Substitutions in a minibinder against a Parasutterella protein

The target is a putative addiction module antidote protein from Parasutterella.

Target sequence: MDVDDFIRDDKSAAVFLNEMIRLDSGDGSMVRLAIGNIIKCHNVSEIAKTACVSRASLYSAFNKDGNPSFDMVQKVLAAMGLGIQFVPLENR

Starting binder sequence: DPNTVYVDVVFRNPKGKIYRLVFAFHKDEKKEIAIFVEAALRAARKDEYEVTIKIKDSNGKVLAEFN

Backbone model:
């Protein structure tokens, strides 16, 4: 079984990241860490090139203490074949 | 590094592709580890994915396993 074929399952990555958002405490730290680990399962150099950032910037941005711009988050997710959708929160 | 543990998540989507995520944590980051394990279990259940989660030490010894 080729691990690279496994890594390219964008639907599974999207489901996992959506659950991480629901379980994150609200500061984004777990989501950033999760994205960083998914990047490692993809071609890091290709993602960095597509997002127009260095590999070092990817690793520093997508850890618990990172602070990536929204533009960077969007570009990195797009390079991984992922998009962002907004859902309404439950109102009271 | 003897203080590093790994959370190794393997799940298979309905098309038969195997998805592997590996997360590195300090062994004292138990809340973070629990969040990742829960997220993986919930993701698998939403799409009826088959999942195996192993927590391993720096030598690859399995410390815990979840399905």
């Amino acid at each position: 079984m080729d691990v690279d074929d496994f890594i390219r399952d964008d639907k599974s990555a999207a489901v996992f990241l959506n659950e991480m958002i629901r379980l994150d405490s609200g500061d984004g730290s777990m989501v950033r860490l999760a994205i960083g680990n998914i990047i490692k399962c993809h071609n890091v150099s290709e993602i960095a090139k597509t997002a127009c950032v260095s590999r070092a910037s990817l690793y520093s941005a997508f850890n618990k203490d990172g602070n990536p711009s929204f533009d960077m988050v969007q570009k990195v997710l797009a390079a991984m074949g992922l998009g962002i959708q907004f859902v309404p929160l439950e109102n009271r | 590094d003897p203080n590093t543990v790994y959370v190794d998540v393997v799940f298979r989507n309905p098309k038969g592709k195997i998805y592997r995520l590996v997360f590195a944590f300090h062994k004292d980051e138990k809340k973070e580890i629990a969040i990742f394990v829960e997220a993986a279990l919930r993701a698998a259940r939403k799409d009826e994915y088959e999942v195996t989660i192993k927590i391993k030490d720096s030598n690859g010894k399995v410390l815990a396993e979840f399905n």

Every structure and every effect on binding reported here comes from computation, not from an experiment.

What does Leu21Phe, in the binder's second strand, do to the starting design? It is predicted to be deleterious, so the start remains the incumbent, the best design so far. An aromatic ring replaces a smaller aliphatic side chain, but neither version can be placed reliably on the target, so contacts cannot explain the loss.

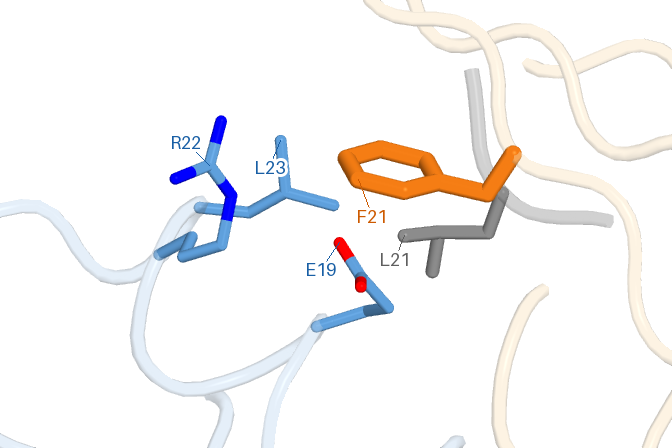
Leu21Phe near target Glu19, Arg22 and Leu23, with the old binder laid onto the new pose; the old side chain is gray, the new one orange and target residues blue. Each close-up shows one of several predicted models, with close polar atoms joined by dashes; only those that persist from model to model count as bonds in the text.

How does Lys15Glu, in a binder loop, fare? The substitution is predicted to be neutral and is not kept. It reverses a charge, yet the binding arrangement stays as uncertain as before.

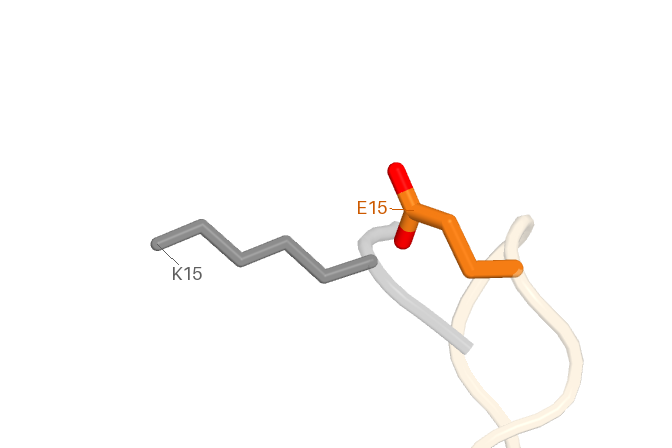
Lys15Glu, with the old binder laid onto the new pose and no target residue near enough to draw.

What follows from Arg42Glu in the binder's helix? It is predicted to diminish binding, and the incumbent stands. A long, positive side chain becomes a shorter, negative one, but without a dependable complex for either design, no particular interaction can be blamed.

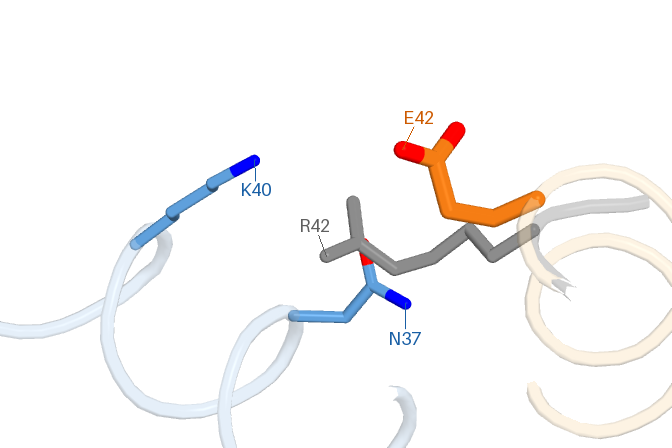
Arg42Glu near target Asn37 and Lys40, with the old binder superimposed on the new pose.

Does Lys46Arg, farther along the binder's helix, make a difference? The predicted effect is deleterious, so lysine stays. Arginine preserves the positive charge while spreading it over a broader, flatter group. Both placements are too doubtful to show why that matters.

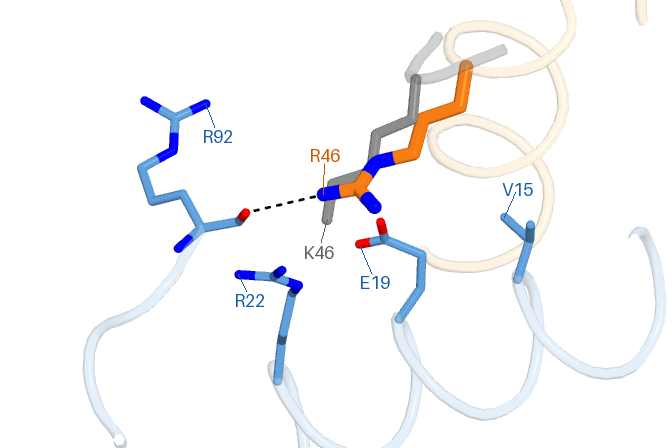
Lys46Arg with target Val15, Glu19, Arg22 and Arg92.

What happens with Ala43Trp, also in the helix? Binding is predicted to diminish, and the substitution is dropped. Tryptophan needs far more room than alanine, so crowding is plausible, although neither design docks clearly enough to confirm it.

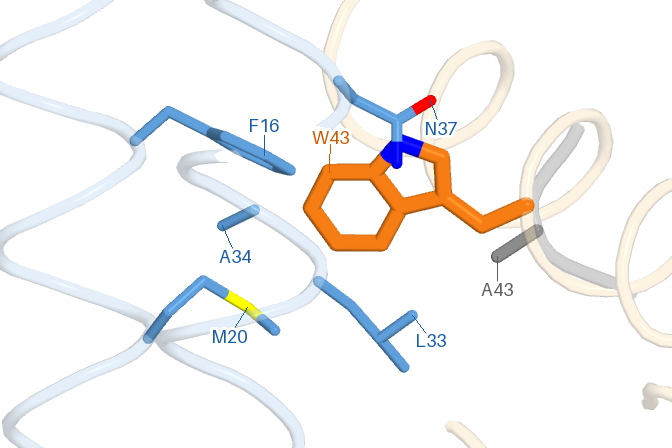
Ala43Trp among target Phe16, Met20, Leu33, Ala34 and Asn37, with the old binder laid onto the new pose.

How does the binder respond to Ala40Gly in the same helix? This is predicted to be beneficial, and the variant becomes the incumbent. The previously unsettled binder now adopts a defined position, with its Gly40 just grazing target Phe16. Glycine usually costs a helix some stability, so a reasonable inference is that removing the methyl group repays that cost by letting the helix approach the target's ring.

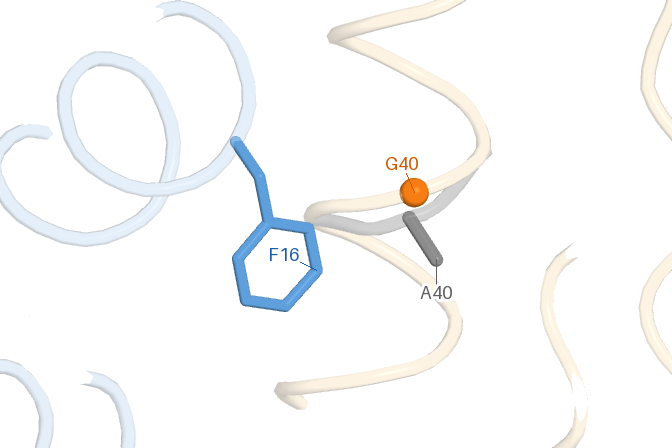
Ala40Gly beside target Phe16.

What is the effect of Ile35Val in the helix of this new incumbent? It is predicted to be neutral, and isoleucine is retained. Both side chains rest against target Met20, Leu23 and Met30. Valine is one carbon smaller but similarly branched and nonpolar, which apparently satisfies this hydrophobic patch about equally well.

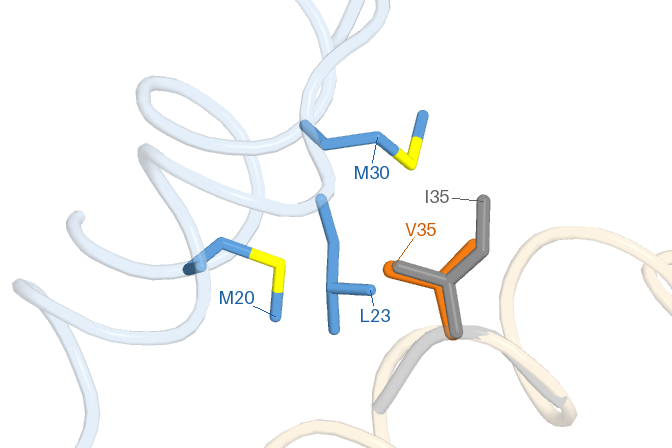
Ile35Val with target Met20, Leu23 and Met30.

What does the loop substitution Lys15Glu do when the binder carries Gly40? In this round it is predicted to boost binding, and it is carried forward. Neither lysine nor glutamate keeps a consistent contact with the target, and binder Tyr19 loses its contact with target Ser12, so the contacts do not account for the gain. The contrast with the earlier neutral result shows that a substitution's predicted value can depend on the rest of the design.

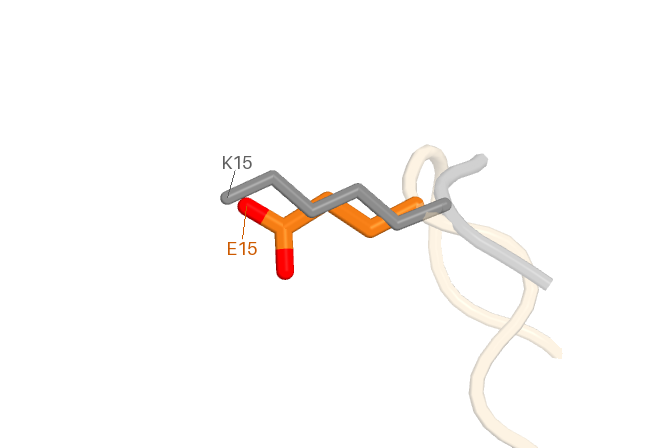
Lys15Glu, with no target residue close enough to be shown.

What comes of Gly40Pro in the binder's helix? It is predicted to be strongly deleterious, so Gly40 stays. Glycine lies lightly against target Phe16, whereas the proline variant has no reliable placement. Proline adds bulk and lacks the backbone hydrogen that a helix uses for hydrogen bonding. Since alanine also trails glycine, limited room is a likely shared cause, perhaps compounded here by helix distortion.

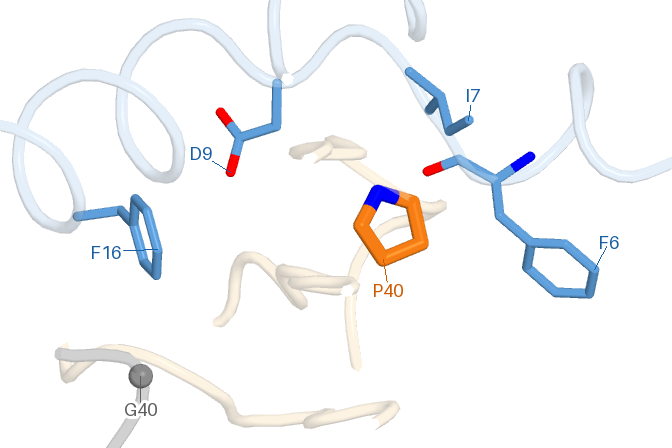
Gly40Pro laid onto the earlier design's pose, near target Phe6, Ile7, Asp9 and Phe16.

How does Glu32Lys, early in the binder's helix, compare with the incumbent? It is predicted to diminish binding sharply and is discarded. Binder Glu32 lies against target Met30, Leu33 and Lys64 and forms a salt bridge with that lysine. After the substitution, the complex is no longer well defined. Replacing an attraction with a repulsion between positive side chains is the likely reason.

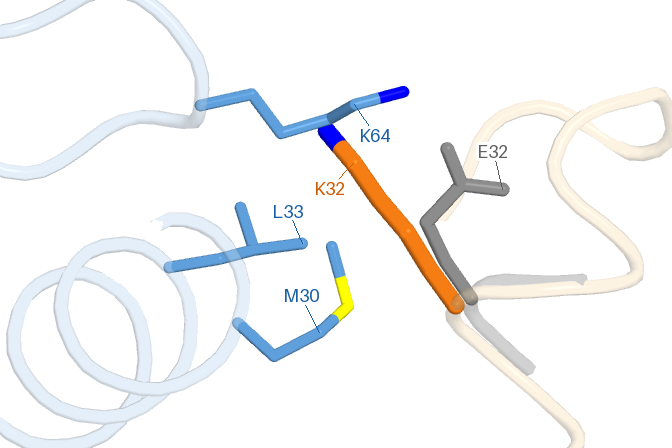
Glu32Lys superimposed on the earlier design's pose, with target Met30, Leu33 and Lys64.

What about Ala39Ser, in the middle of the helix? The prediction is strongly deleterious, and alanine is kept. Binder Ala39 nestles against target Phe16 and Met20, while the serine variant finds no convincing position. Serine adds only a hydroxyl, but these nonpolar neighbors probably offer it little to replace the hydrogen bonds it makes with water.

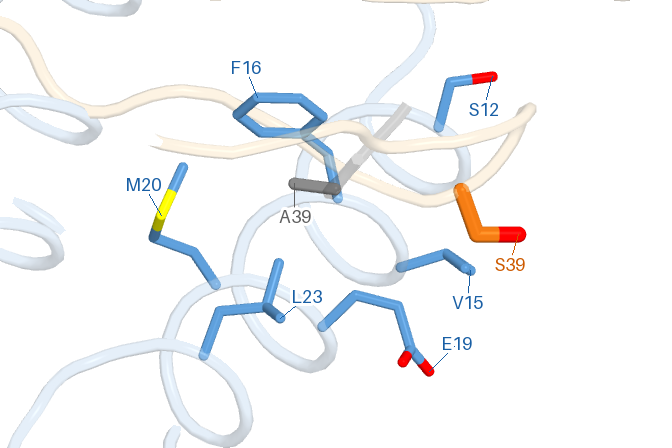
Ala39Ser laid onto the earlier design's pose, among target Ser12, Val15, Phe16, Glu19, Met20 and Leu23.

What does Asp47Leu do at the far end of the binder's helix? It is predicted to be beneficial and joins the incumbent. Aspartate contacts target Val15, while leucine keeps that contact and also reaches target Lys11 and Ser12. Binder Ala43 gains a contact with target Phe16 as well. A nonpolar side chain plausibly suits valine and the hydrocarbon stem of lysine better than a short, charged one, and leucine is also more at home in a helix.

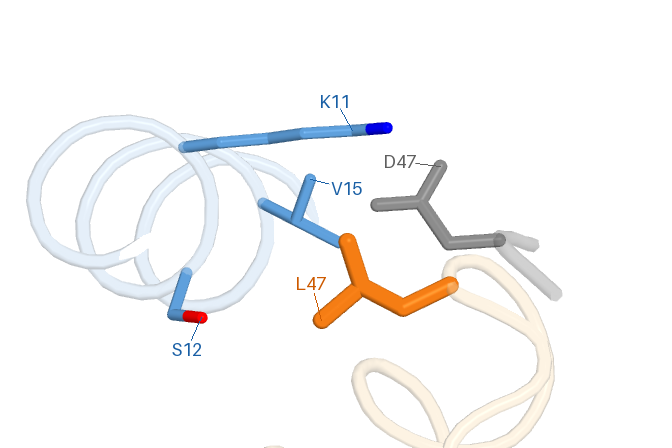
Asp47Leu with target Lys11, Ser12 and Val15.

How does Tyr49Leu, in the loop after the helix, turn out? It is predicted to diminish binding, so the binder keeps Tyr49. Tyrosine brushes target Lys11 and Ser12, while leucine brushes only Ser12. The shorter reach may matter, though such faint contacts are at best a partial explanation.

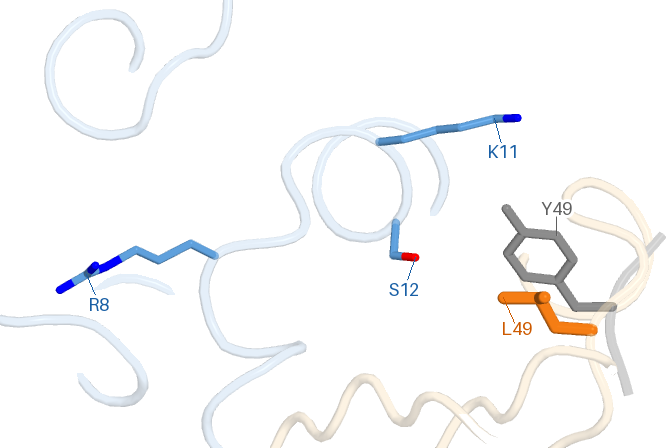
Tyr49Leu near target Arg8, Lys11 and Ser12.

What results from Tyr19Leu in the binder's second strand? This substitution is predicted to be deleterious and is left behind. Tyrosine lies against Arg8 and Asp9 in a target loop, whereas leucine meets target Ile7 and Asp9. A flat ring with a polar tip may suit this charged stretch better, particularly beside arginine, and the new contact with isoleucine apparently does not compensate.

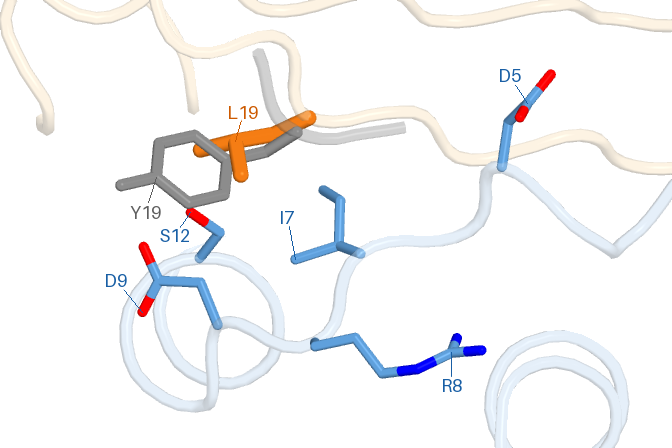
Tyr19Leu with target Asp5, Ile7, Arg8, Asp9 and Ser12.

Does Lys17Arg, in the same strand, change anything? Its predicted effect is neutral, and the incumbent is unchanged. Lysine only skims target Asp5, and arginine makes no lasting contact with the target. The position seems peripheral enough that either positive side chain serves.

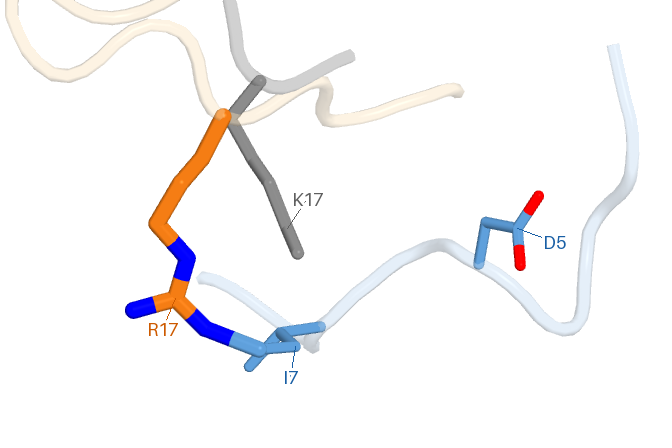
Lys17Arg near target Asp5 and Ile7.

What is the outcome of Phe36Gln in the binder's helix? Binding is predicted to diminish greatly, and the variant is set aside. Phenylalanine spans target Phe16, Met20, Leu33 and Ala34, of which glutamine retains only Met20. New contacts from binder Phe25 to target Leu33 and from binder Ala39 to target Glu19 do not make up the difference. A polar amide is probably a poor match for this hydrophobic surface.

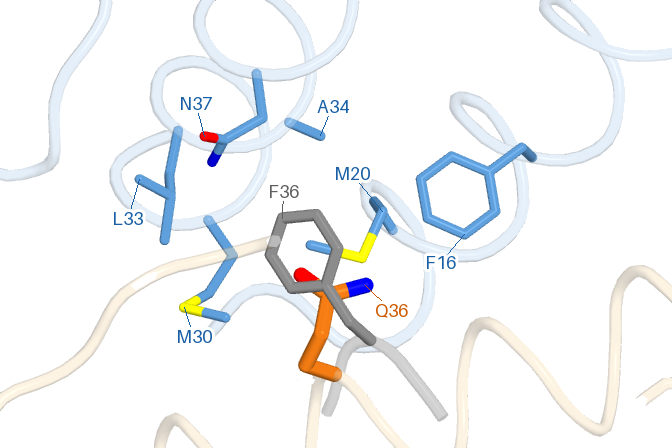
Phe36Gln among target Phe16, Met20, Met30, Leu33, Ala34 and Asn37.

Where does Ala43Arg, later in the helix, leave the design? It is predicted to be highly deleterious, so alanine remains. Binder Ala43 fits against target Val15 and Phe16, but with arginine the binder can no longer be positioned with confidence. Tryptophan also fares poorly here in the starting design, which suggests that large side chains do not fit. A charge beside nonpolar residues may add to the penalty.

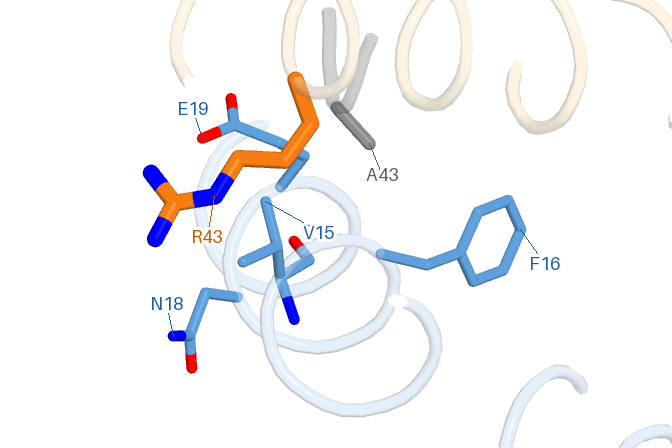
Ala43Arg laid onto the earlier design's pose, with target Val15, Phe16, Asn18 and Glu19.

How does Phe36Val in the binder's helix fare? It is predicted to boost binding, and the variant becomes the incumbent. Valine keeps the contact with target Met20 and gives up those with Phe16, Leu33 and Ala34. Meanwhile the binder's strands gain contacts: Phe11 with target Phe16, Leu21 with target Ile38, and Phe23 with target Leu33. Binder Glu32 loses its close packing with target Lys64 but keeps the salt bridge.

Glutamine at this position also touches only target Met20, so the shrinking footprint alone explains neither outcome. The likely distinction is that valine is both compact and nonpolar, suiting the surface while making room for the binder's strands to close in.

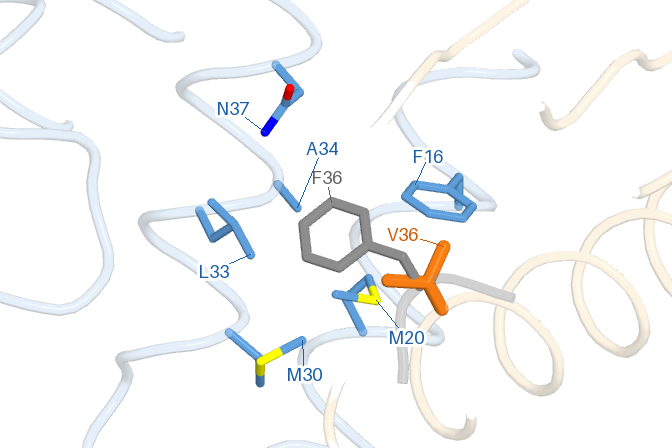
Phe36Val among target Phe16, Met20, Met30, Leu33, Ala34 and Asn37.

The best design of the series combines Lys15Glu, Phe36Val, Ala40Gly and Asp47Leu. It is predicted to bind far better than the start, and its interface is modelled with confidence.

Final binder sequence: DPNTVYVDVVFRNPEGKIYRLVFAFHKDEKKEIAIVVEAGLRAARKLEYEVTIKIKDSNGKVLAEFN

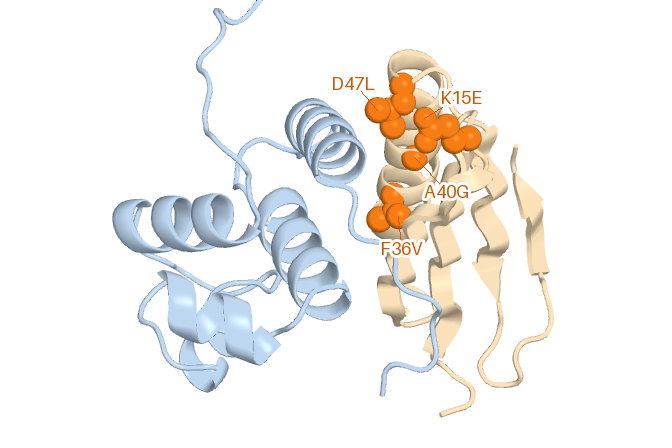
The whole final complex, with the target pale blue, the binder pale orange and the side chains that differ from the start as orange spheres.

For this target, the predictions favor a binder helix that presents a compact, nonpolar face to the surface around target Phe16 and Met20. On the binder, that means isoleucine or valine at position 35, valine at 36, alanine at 39 and 43, glycine at 40, and leucine at 47 to reach target Lys11, Ser12 and Val15. Larger hydrophobic side chains come from the strands, where binder Phe11, Leu21, Phe23 and Phe25 together cover target Phe16, Leu33, Ala34, Asn37 and Ile38, although the evidence for those phenylalanines is their modelled contacts alone.

Around this core, the predictions favor tyrosine at binder positions 19 and 49, along with complementary charges. Binder Glu29 and Glu32 pair with target Lys64, binder Lys46 pairs with target Glu19 despite the like charge of target Arg22 nearby, and binder Arg42 lies along target Glu19 and Leu23. Glutamate at binder position 15 is also preferred once Gly40 is present, for no evident structural reason. The changes the predictions most strongly disfavor in the binder are a polar side chain at 36 or 39, proline at 40, a bulky charged residue at 43 and a positive charge at 32.